The target is Metallopeptidase toxin 4 from Streptomyces.

Target sequence: MNLTVEVAQLFGRREIVRQVKRLAPLAAREITYTVPGRLAEVRIVVTGPKALPGLIVEAETALLDGEPSRSHASRELRETRQLARTAQARAVPTPEGGAVLLVNAMEHRTTHEVAVTLVHELTHAAQFTRRGVLERIVGDRNDAYGLRRQRPREAREYLREVEEHEREAYEAEYLADRIA

Starting minibinder sequence: DRRRWYFDDLQRLLLRLLRRVAPARGRPFDFDDYPPEDLDPRSLRRRLARLGFDVDDYLEDLFDR

Predicted starting complex, target first:
Amino acid sequence: MNLTVEVAQLFGRREIVRQVKRLAPLAAREITYTVPGRLAEVRIVVTGPKALPGLIVEAETALLDGEPSRSHASRELRETRQLARTAQARAVPTPEGGAVLLVNAMEHRTTHEVAVTLVHELTHAAQFTRRGVLERIVGDRNDAYGLRRQRPREAREYLREVEEHEREAYEAEYLADRIA
Amino acid sequence: DRRRWYFDDLQRLLLRLLRRVAPARGRPFDFDDYPPEDLDPRSLRRRLARLGFDVDDYLEDLFDR
């Protein structure tokens, strides 16, 4: 498992960045012991709300079958900007089965909040290594960008999986108490 | 009262459902009708329900095998 922490387009928030760097390996250890799956390469990027939407879209376009139309790309960026404005973090798989974890430093006030976020998003990183999960995420992203429409059955199965994966990530948050 | 909020695929999936369902029900989709405070999953489910699309019913097809 290769775990890195970097900062991107963020002014200030040095204490939050310090806590992400300190807690990330501790959280990864808890996830490895507790959550089904494994941690492949994990890249944690600590950033702010201004850069977050572009970084999300950049990571997602690496999963696409081709170049989306300008109108689909513009719509996805616009929606991502709104959804990301107060979001604490986002996990995006890489084509190789790893994860990019984008952390919004401006939405964290305490060390415990950082620990909770890291546990939550690293749970998703473990989920990305499970059989079929990466392929279904790729399918969803290609549908969203207009490159390949999902069948209704595929869409329902993916929606169910997202809800299950989010429930699992929230349930894992108790592990934060072990590290902060 | 501030909730912990993670950017996840559920919100985007629900928003994409809204974009597709609204025109099918005779209502054009306009993203400007969705201010940031209405983009949580509960709010998006409520808007789908007002259009006659029950997300819980949609998901309950999971056991239809």

All structures and binding outcomes here are computed predictions, with no affinity measurements behind them.

Carrying p.Arg4Pro + p.Trp5Asn + p.Phe7Val + p.Phe31Val, the mutant is probably a stronger binder than its parent, the starting design. All four mutations lie in binder loops. Pro4 gives up the hydrogen bonds that Arg4 makes to target Gln88, Thr117 and the Glu113 backbone. Asn5 keeps the backbone pairing with target Gln88 and adds a hydrogen bond to Thr86. Val7 no longer reaches target Thr80, but still sits against Ile56, Leu83, Ala84 and Arg90, stays paired with the Ala89 backbone and gains a backbone hydrogen bond to Arg90. Val31 covers the same target residues as Phe31: Arg78, Glu79 and Gln82. Smaller side chains may let the loops settle more comfortably, though no single mutation can take the credit. This mutant becomes the parent.

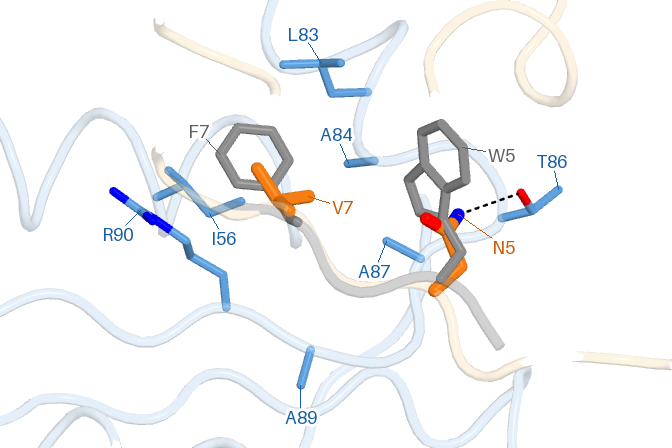
Binder p.Phe7Val and p.Trp5Asn near target Ile56, Leu83, Ala84, Thr86 and Arg90, with old side chains gray, new ones orange and target residues blue. Only one of the repeated predictions is pictured each time, with dashes for its possible hydrogen bonds; only those that persist from model to model count as bonds in the text.

Bearing p.Asp9Met, the binder is predicted to bind the target less strongly. Asp9, in the binder's first helix, forms a salt bridge with target Arg90 and a hydrogen bond to Tyr158. Methionine rests against target Arg141, Tyr158 and Val162 but replaces neither polar interaction. A carboxylate probably suits this arginine-lined spot better than a nonpolar chain, and Asp9 stays.

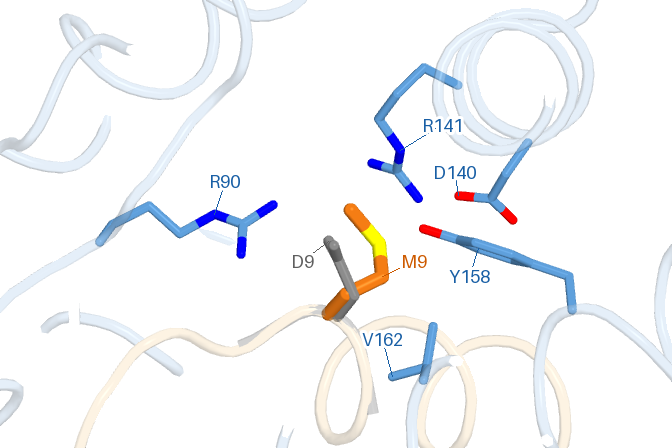
Binder p.Asp9Met among target Arg90, Asp140, Arg141, Tyr158 and Val162.

With p.Tyr34Leu introduced, the predicted affinity holds about steady. Binder loop residue Tyr34 hydrogen-bonds to target Gln82 through its backbone. Leucine only grazes Gln82, while binder Asp32 picks up a hydrogen bond to it and Asp9 gains a salt bridge with target Arg141. The aromatic ring appears to contribute little, and the parent is unchanged.

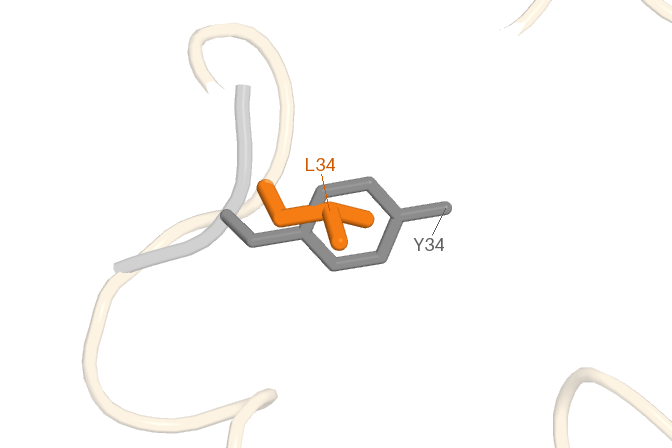
The binder's p.Tyr34Leu site, with no target residue near enough to be drawn.

The p.Pro4Gly + p.Asp61Met mutant is modelled as neither clearly stronger nor weaker than the parent. Gly4 trades proline's faint contacts for a backbone hydrogen bond to target Tyr170. In the binder's C-terminal loop, Met61 loses the contact that Asp61 has with target Arg156. These changes may be minor or may cancel out, and neither is kept.

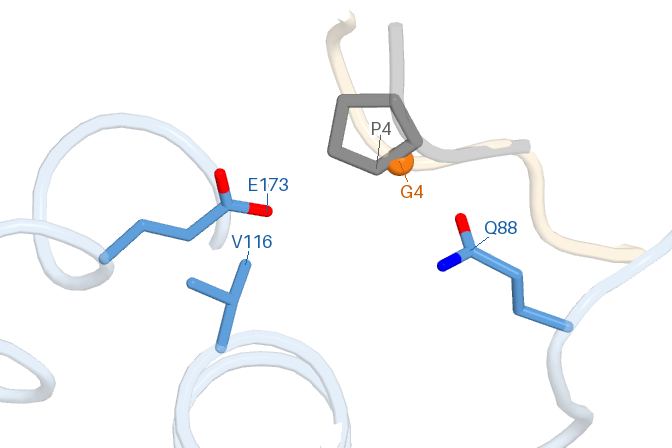
Binder p.Pro4Gly beside target Gln88, Val116 and Glu173.

On the matter of p.Arg12Ile + p.Leu59Ala, predicted binding improves. Arg12, in the binder's first helix, has mixed surroundings: it forms salt bridges with target Glu60 and Glu76, but also lies close to the positive Arg90 and Arg141. Isoleucine makes only light contact here, removing attraction and repulsion alike, and binder Asp9 gains a salt bridge with Arg141. In the C-terminal loop, Ala59 gives up leucine's contacts with target Leu159 and Arg160. Relief of crowded positive charge is a plausible explanation, but the mutations are not tested separately. Both pass into the new parent.

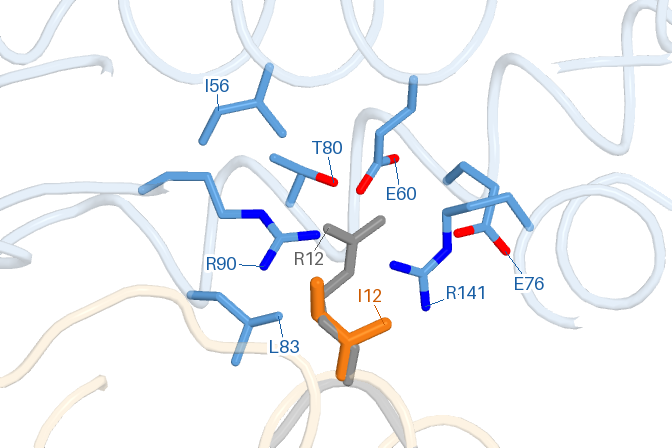
Binder p.Arg12Ile among target Glu60, Glu76, Leu83, Arg90 and Arg141.

Given p.Leu10Tyr + p.Gln11Phe, the mutant is expected to roughly equal the parent in binding. Both sites are in the binder's first helix. Leu10 lies against target Val162 and Glu163, whereas tyrosine contacts Leu159 and Glu163 and hydrogen-bonds to the latter. Phe11 rests on target Leu83, as glutamine does. Small contacts come and go elsewhere, including the loss of backbone hydrogen bonds from binder Val31 and Tyr34 to target Gln82. The rings seem to fit without a net benefit, and the pair is not retained.

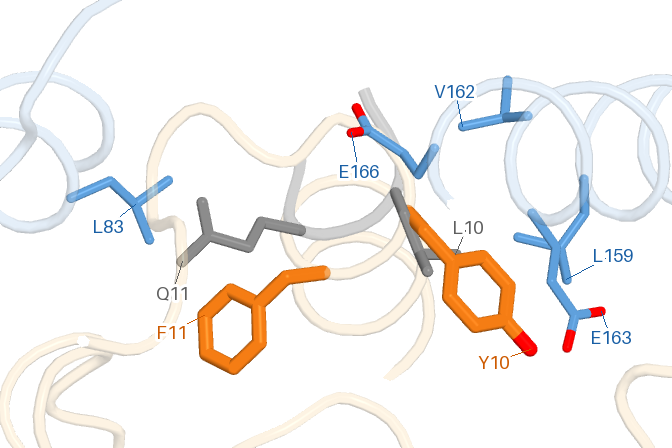
Binder p.Leu10Tyr and p.Gln11Phe with target Leu83, Leu159, Val162, Glu163 and Glu166.

Carrying p.Leu13Thr, the mutant is probably much the same a binder as the parent. Leu13, also in the first helix, lies across target Tyr158 and Leu159, and the shorter threonine keeps only the Leu159 contact. Full hydrophobic coverage of this patch appears dispensable. The parent keeps Leu13.

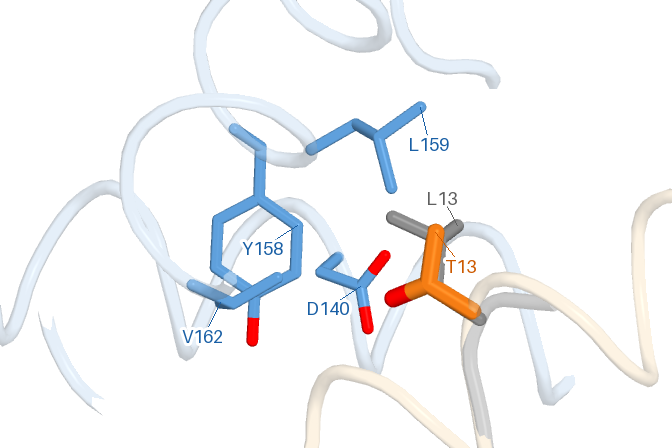
Binder p.Leu13Thr facing target Asp140, Tyr158, Leu159 and Val162.

Bearing p.Pro4Ser + p.Val7Tyr + p.Val31Met + p.Glu60Trp, the binder is predicted to bind far less strongly. Of these loop residues, Ser4 stays at the fringe of the interface. Tyr7 reaches further than valine, touching target Ile56 and hydrogen-bonding to Thr80, but loses the backbone hydrogen bond to Arg90. Met31 loses contact with target Arg78 and the backbone hydrogen bond to Gln82, and Trp60 moves from target Pro152 to Ala155, Arg156 and Leu159. Binder Leu10, Gln11 and Leu15 all shed contacts, suggesting that added bulk unseats the first helix. Blame cannot be placed on any one mutation, and all four are dropped.

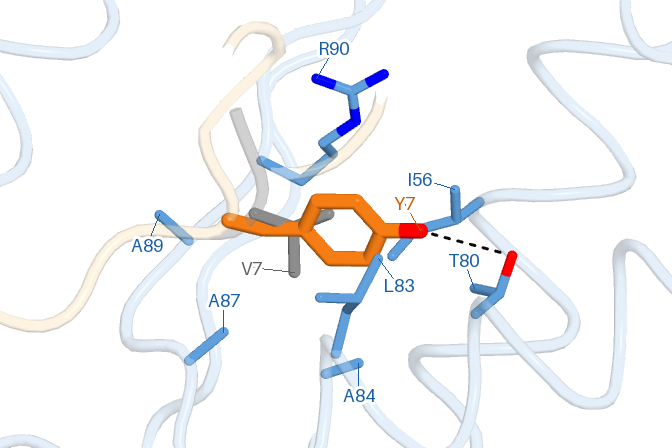
Binder p.Val7Tyr among target Ile56, Thr80, Leu83, Ala84, Ala89 and Arg90.

With p.Arg19Tyr introduced, the predicted affinity falls sharply. Arg19, further along the binder's first helix, forms salt bridges with target Glu76 and Glu79, despite the nearby positive charge of target Arg75. Tyrosine merely leans on Glu79. The lost charge pairing is the likely cause, so Arg19 stays.

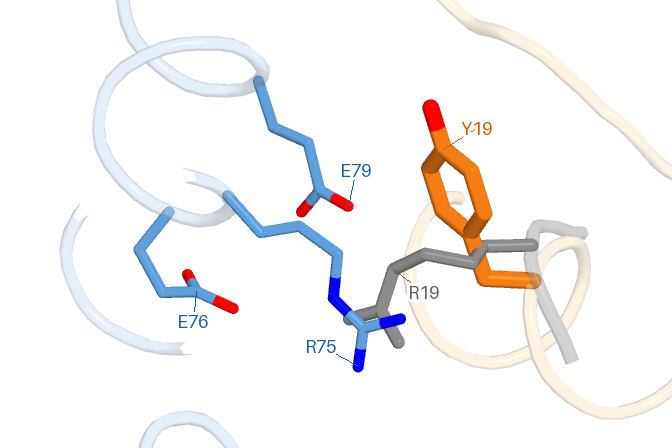
Binder p.Arg19Tyr beside target Arg75, Glu76 and Glu79.

The p.Leu15Gln + p.Arg45Lys mutant is expected to be a far weaker binder than the parent. In the parent, first-helix Leu15 lies against target Glu79 and Leu83, and second-helix Arg45 forms a salt bridge with target Glu163. The mutant cannot be placed reliably on the target, so its contacts are unknown. Glutamine makes a hydrophobic contact polar, while lysine keeps the charge but has less reach and hydrogen-bonding capacity than arginine. Either could matter, and neither is kept.

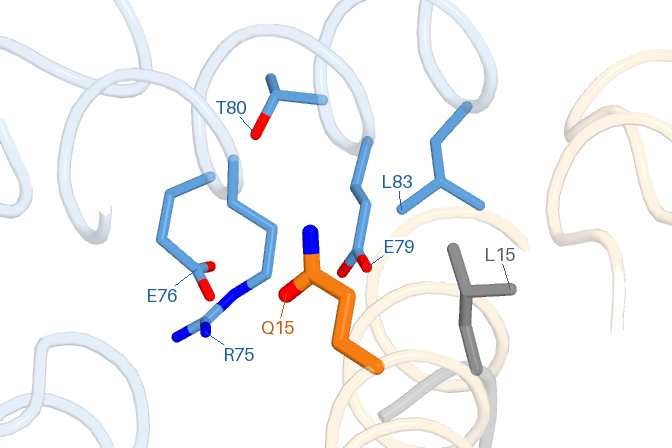
Binder p.Leu15Gln overlaid on the parent's pose, near target Glu76, Glu79, Thr80 and Leu83.

On the matter of p.Tyr6Phe + p.Arg16Tyr, predicted binding suffers badly. Tyr6, in the binder's N-terminal loop, nestles against target Gln88, Thr117, His120 and Tyr170 and hydrogen-bonds to Glu173. First-helix Arg16 forms a salt bridge with target Asp140 and touches Ala144. The mutant's placement is too uncertain to read contacts from. It lacks both the tyrosine hydroxyl and the arginine charge, and their effects cannot be separated. The parent stands.

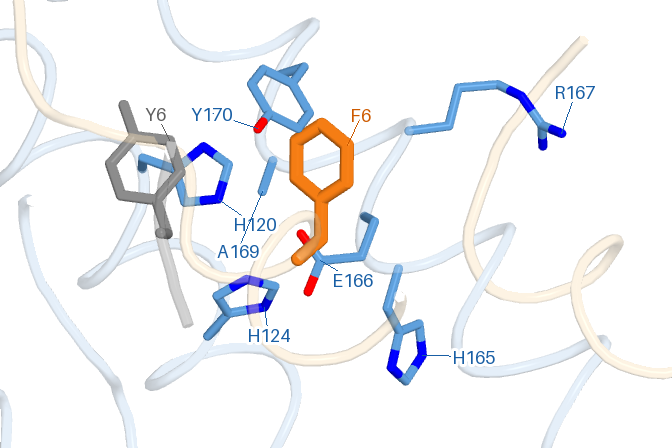
Binder p.Tyr6Phe overlaid on the parent's pose, near target His120, His124, Glu166 and Tyr170.

Given p.Val7Asp, the mutant is expected to fall far short of the parent in binding. Binder Val7 sits against target Leu83, Ala84 and Arg90, with backbone hydrogen bonds to Ala89 and Arg90. Aspartate leaves this site and ends up beside the like-charged target Glu166, and binder Tyr6 loses its hydrogen bond to Glu173. The largely nonpolar site probably cannot accommodate a carboxylate, which would displace the loop. Val7 is retained.

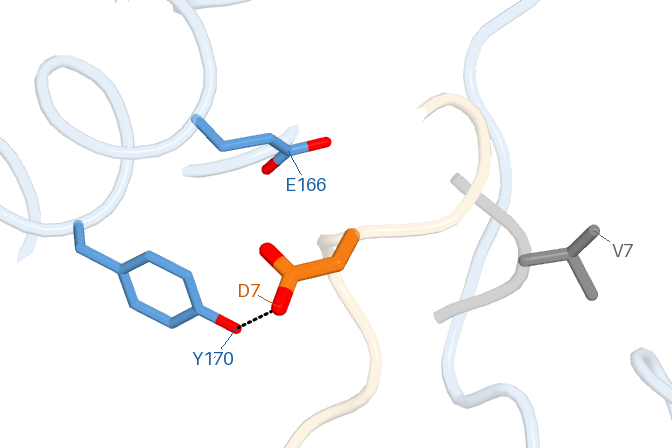
Binder p.Val7Asp near target Glu166 and Tyr170, with the parent overlaid on the mutant's pose.

Carrying p.Arg65Ile, the mutant probably binds about as well as the parent. Arg65, the binder's C-terminal residue, has no consistent contact with the target. Ile65 makes a backbone hydrogen bond to target Arg149, which may count for little at a loose chain end. The mutation is not carried forward.

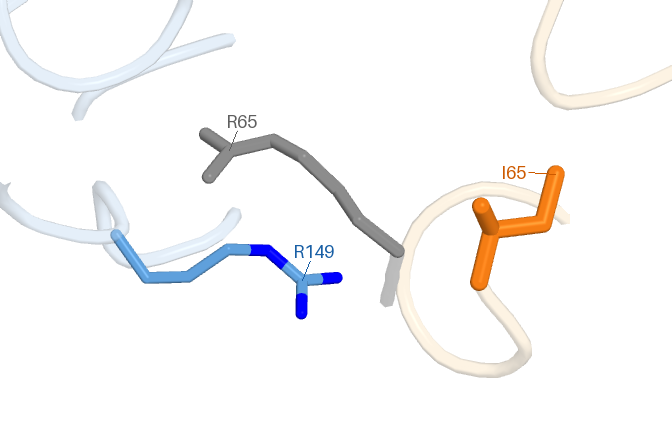
Binder p.Arg65Ile near target Arg149, with the parent overlaid on the mutant's pose.

Bearing p.Tyr6Leu, the binder is predicted to bind much less strongly, and no dependable model of the complex emerges. Leucine has neither the ring that lies against target His120 and Tyr170 nor a hydroxyl for Glu173. This single mutation marks binder Tyr6 as a likely anchor. The earlier phenylalanine mutant also lacks the hydroxyl, but its second mutation leaves the importance of that group unsettled. Tyr6 stays.

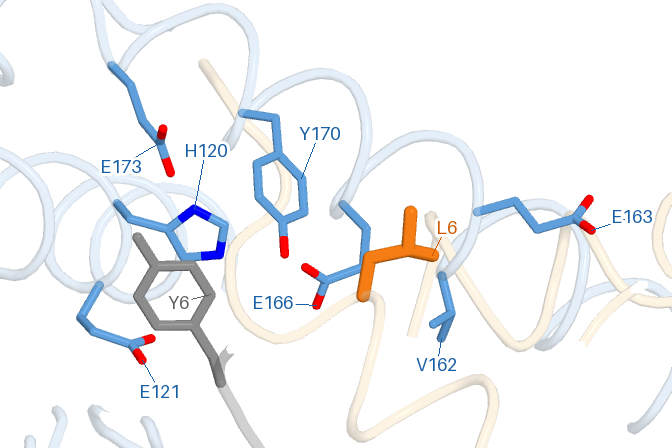
Binder p.Tyr6Leu overlaid on the parent's pose, among target His120, Glu121, Glu166, Tyr170 and Glu173.

With p.Phe29Leu introduced, the predicted affinity falls. Binder loop residue Phe29 only brushes target Glu79, and leucine makes no lasting contact. So small a change at the interface does not explain the result; the ring may instead support the binder's own structure. The parent keeps Phe29.

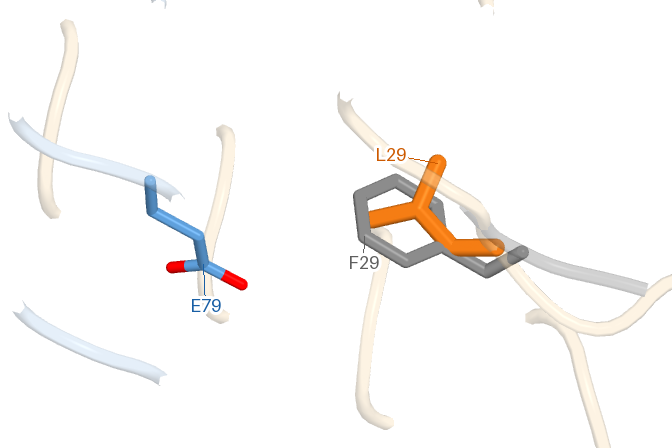
Binder p.Phe29Leu near target Glu79.

The p.Asp8Ser mutant is predicted to be a stronger binder than the parent. Asp8, just before the binder's first helix, holds a negative charge against target Glu166. Serine keeps the contact without the repulsion, which probably accounts for the gain. Elsewhere, binder Leu14 meets target Leu159, binder Tyr58 meets target Pro152, and binder Arg20 adds a hydrogen bond to the target's Asp143 backbone, while binder Asp9 loses its hydrogen bond to target Tyr158. The mutation is kept.

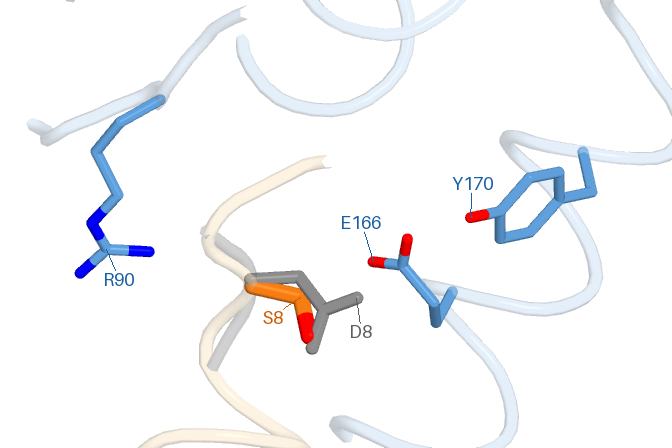
Binder p.Asp8Ser with target Arg90, Glu166 and Tyr170.

The best design overall carries p.Arg4Pro + p.Trp5Asn + p.Phe7Val + p.Asp8Ser + p.Arg12Ile + p.Phe31Val + p.Leu59Ala. It is predicted to bind far better than the starting design, with a confidently modelled interface.

Final sequence: DRRPNYVSDLQILLLRLLRRVAPARGRPFDVDDYPPEDLDPRSLRRRLARLGFDVDDYAEDLFDR

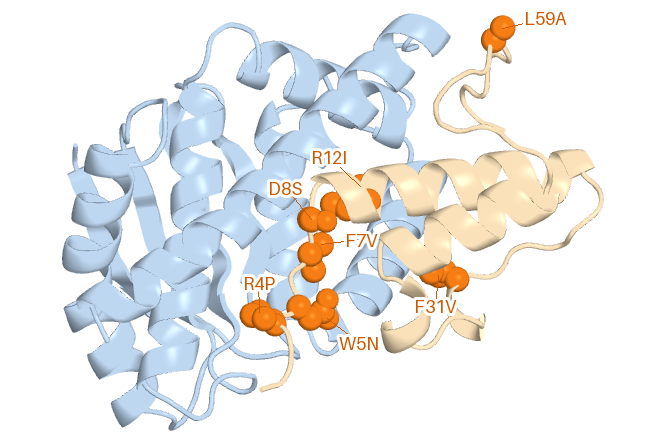
The whole final complex, with the target pale blue, the binder pale orange and side chains that differ from the start as orange spheres.

The predictions favor a binder anchored by its N-terminal loop and first helix. In the loop, that means tyrosine at position 6 for target His120, Tyr170 and Glu173, a nonpolar residue such as valine at 7 for Leu83 and Ala84, and backbone pairing with Gln88 and Ala89. A small neutral residue is favored at binder position 8, beside target Glu166. In the helix, the clearest preferences are aspartate at 9 for target Arg90 and Arg141, and arginine at 19 for target Glu76 and Glu79. Binder Leu15, Arg16 and Arg45, and an uncharged residue at 12, also look worth keeping, though that evidence comes only from combined mutations. Phe29 is favored despite its slight contact.

Binder positions 13, 34 and 65 tolerate the substitutions tried, and aromatic residues at 10 and 11 together bring no predicted gain. The predictions argue against an acidic residue at 7 or 8, removing the charge at 9 or 19, replacing Tyr6 with leucine, and enlarging several interface loop residues at once.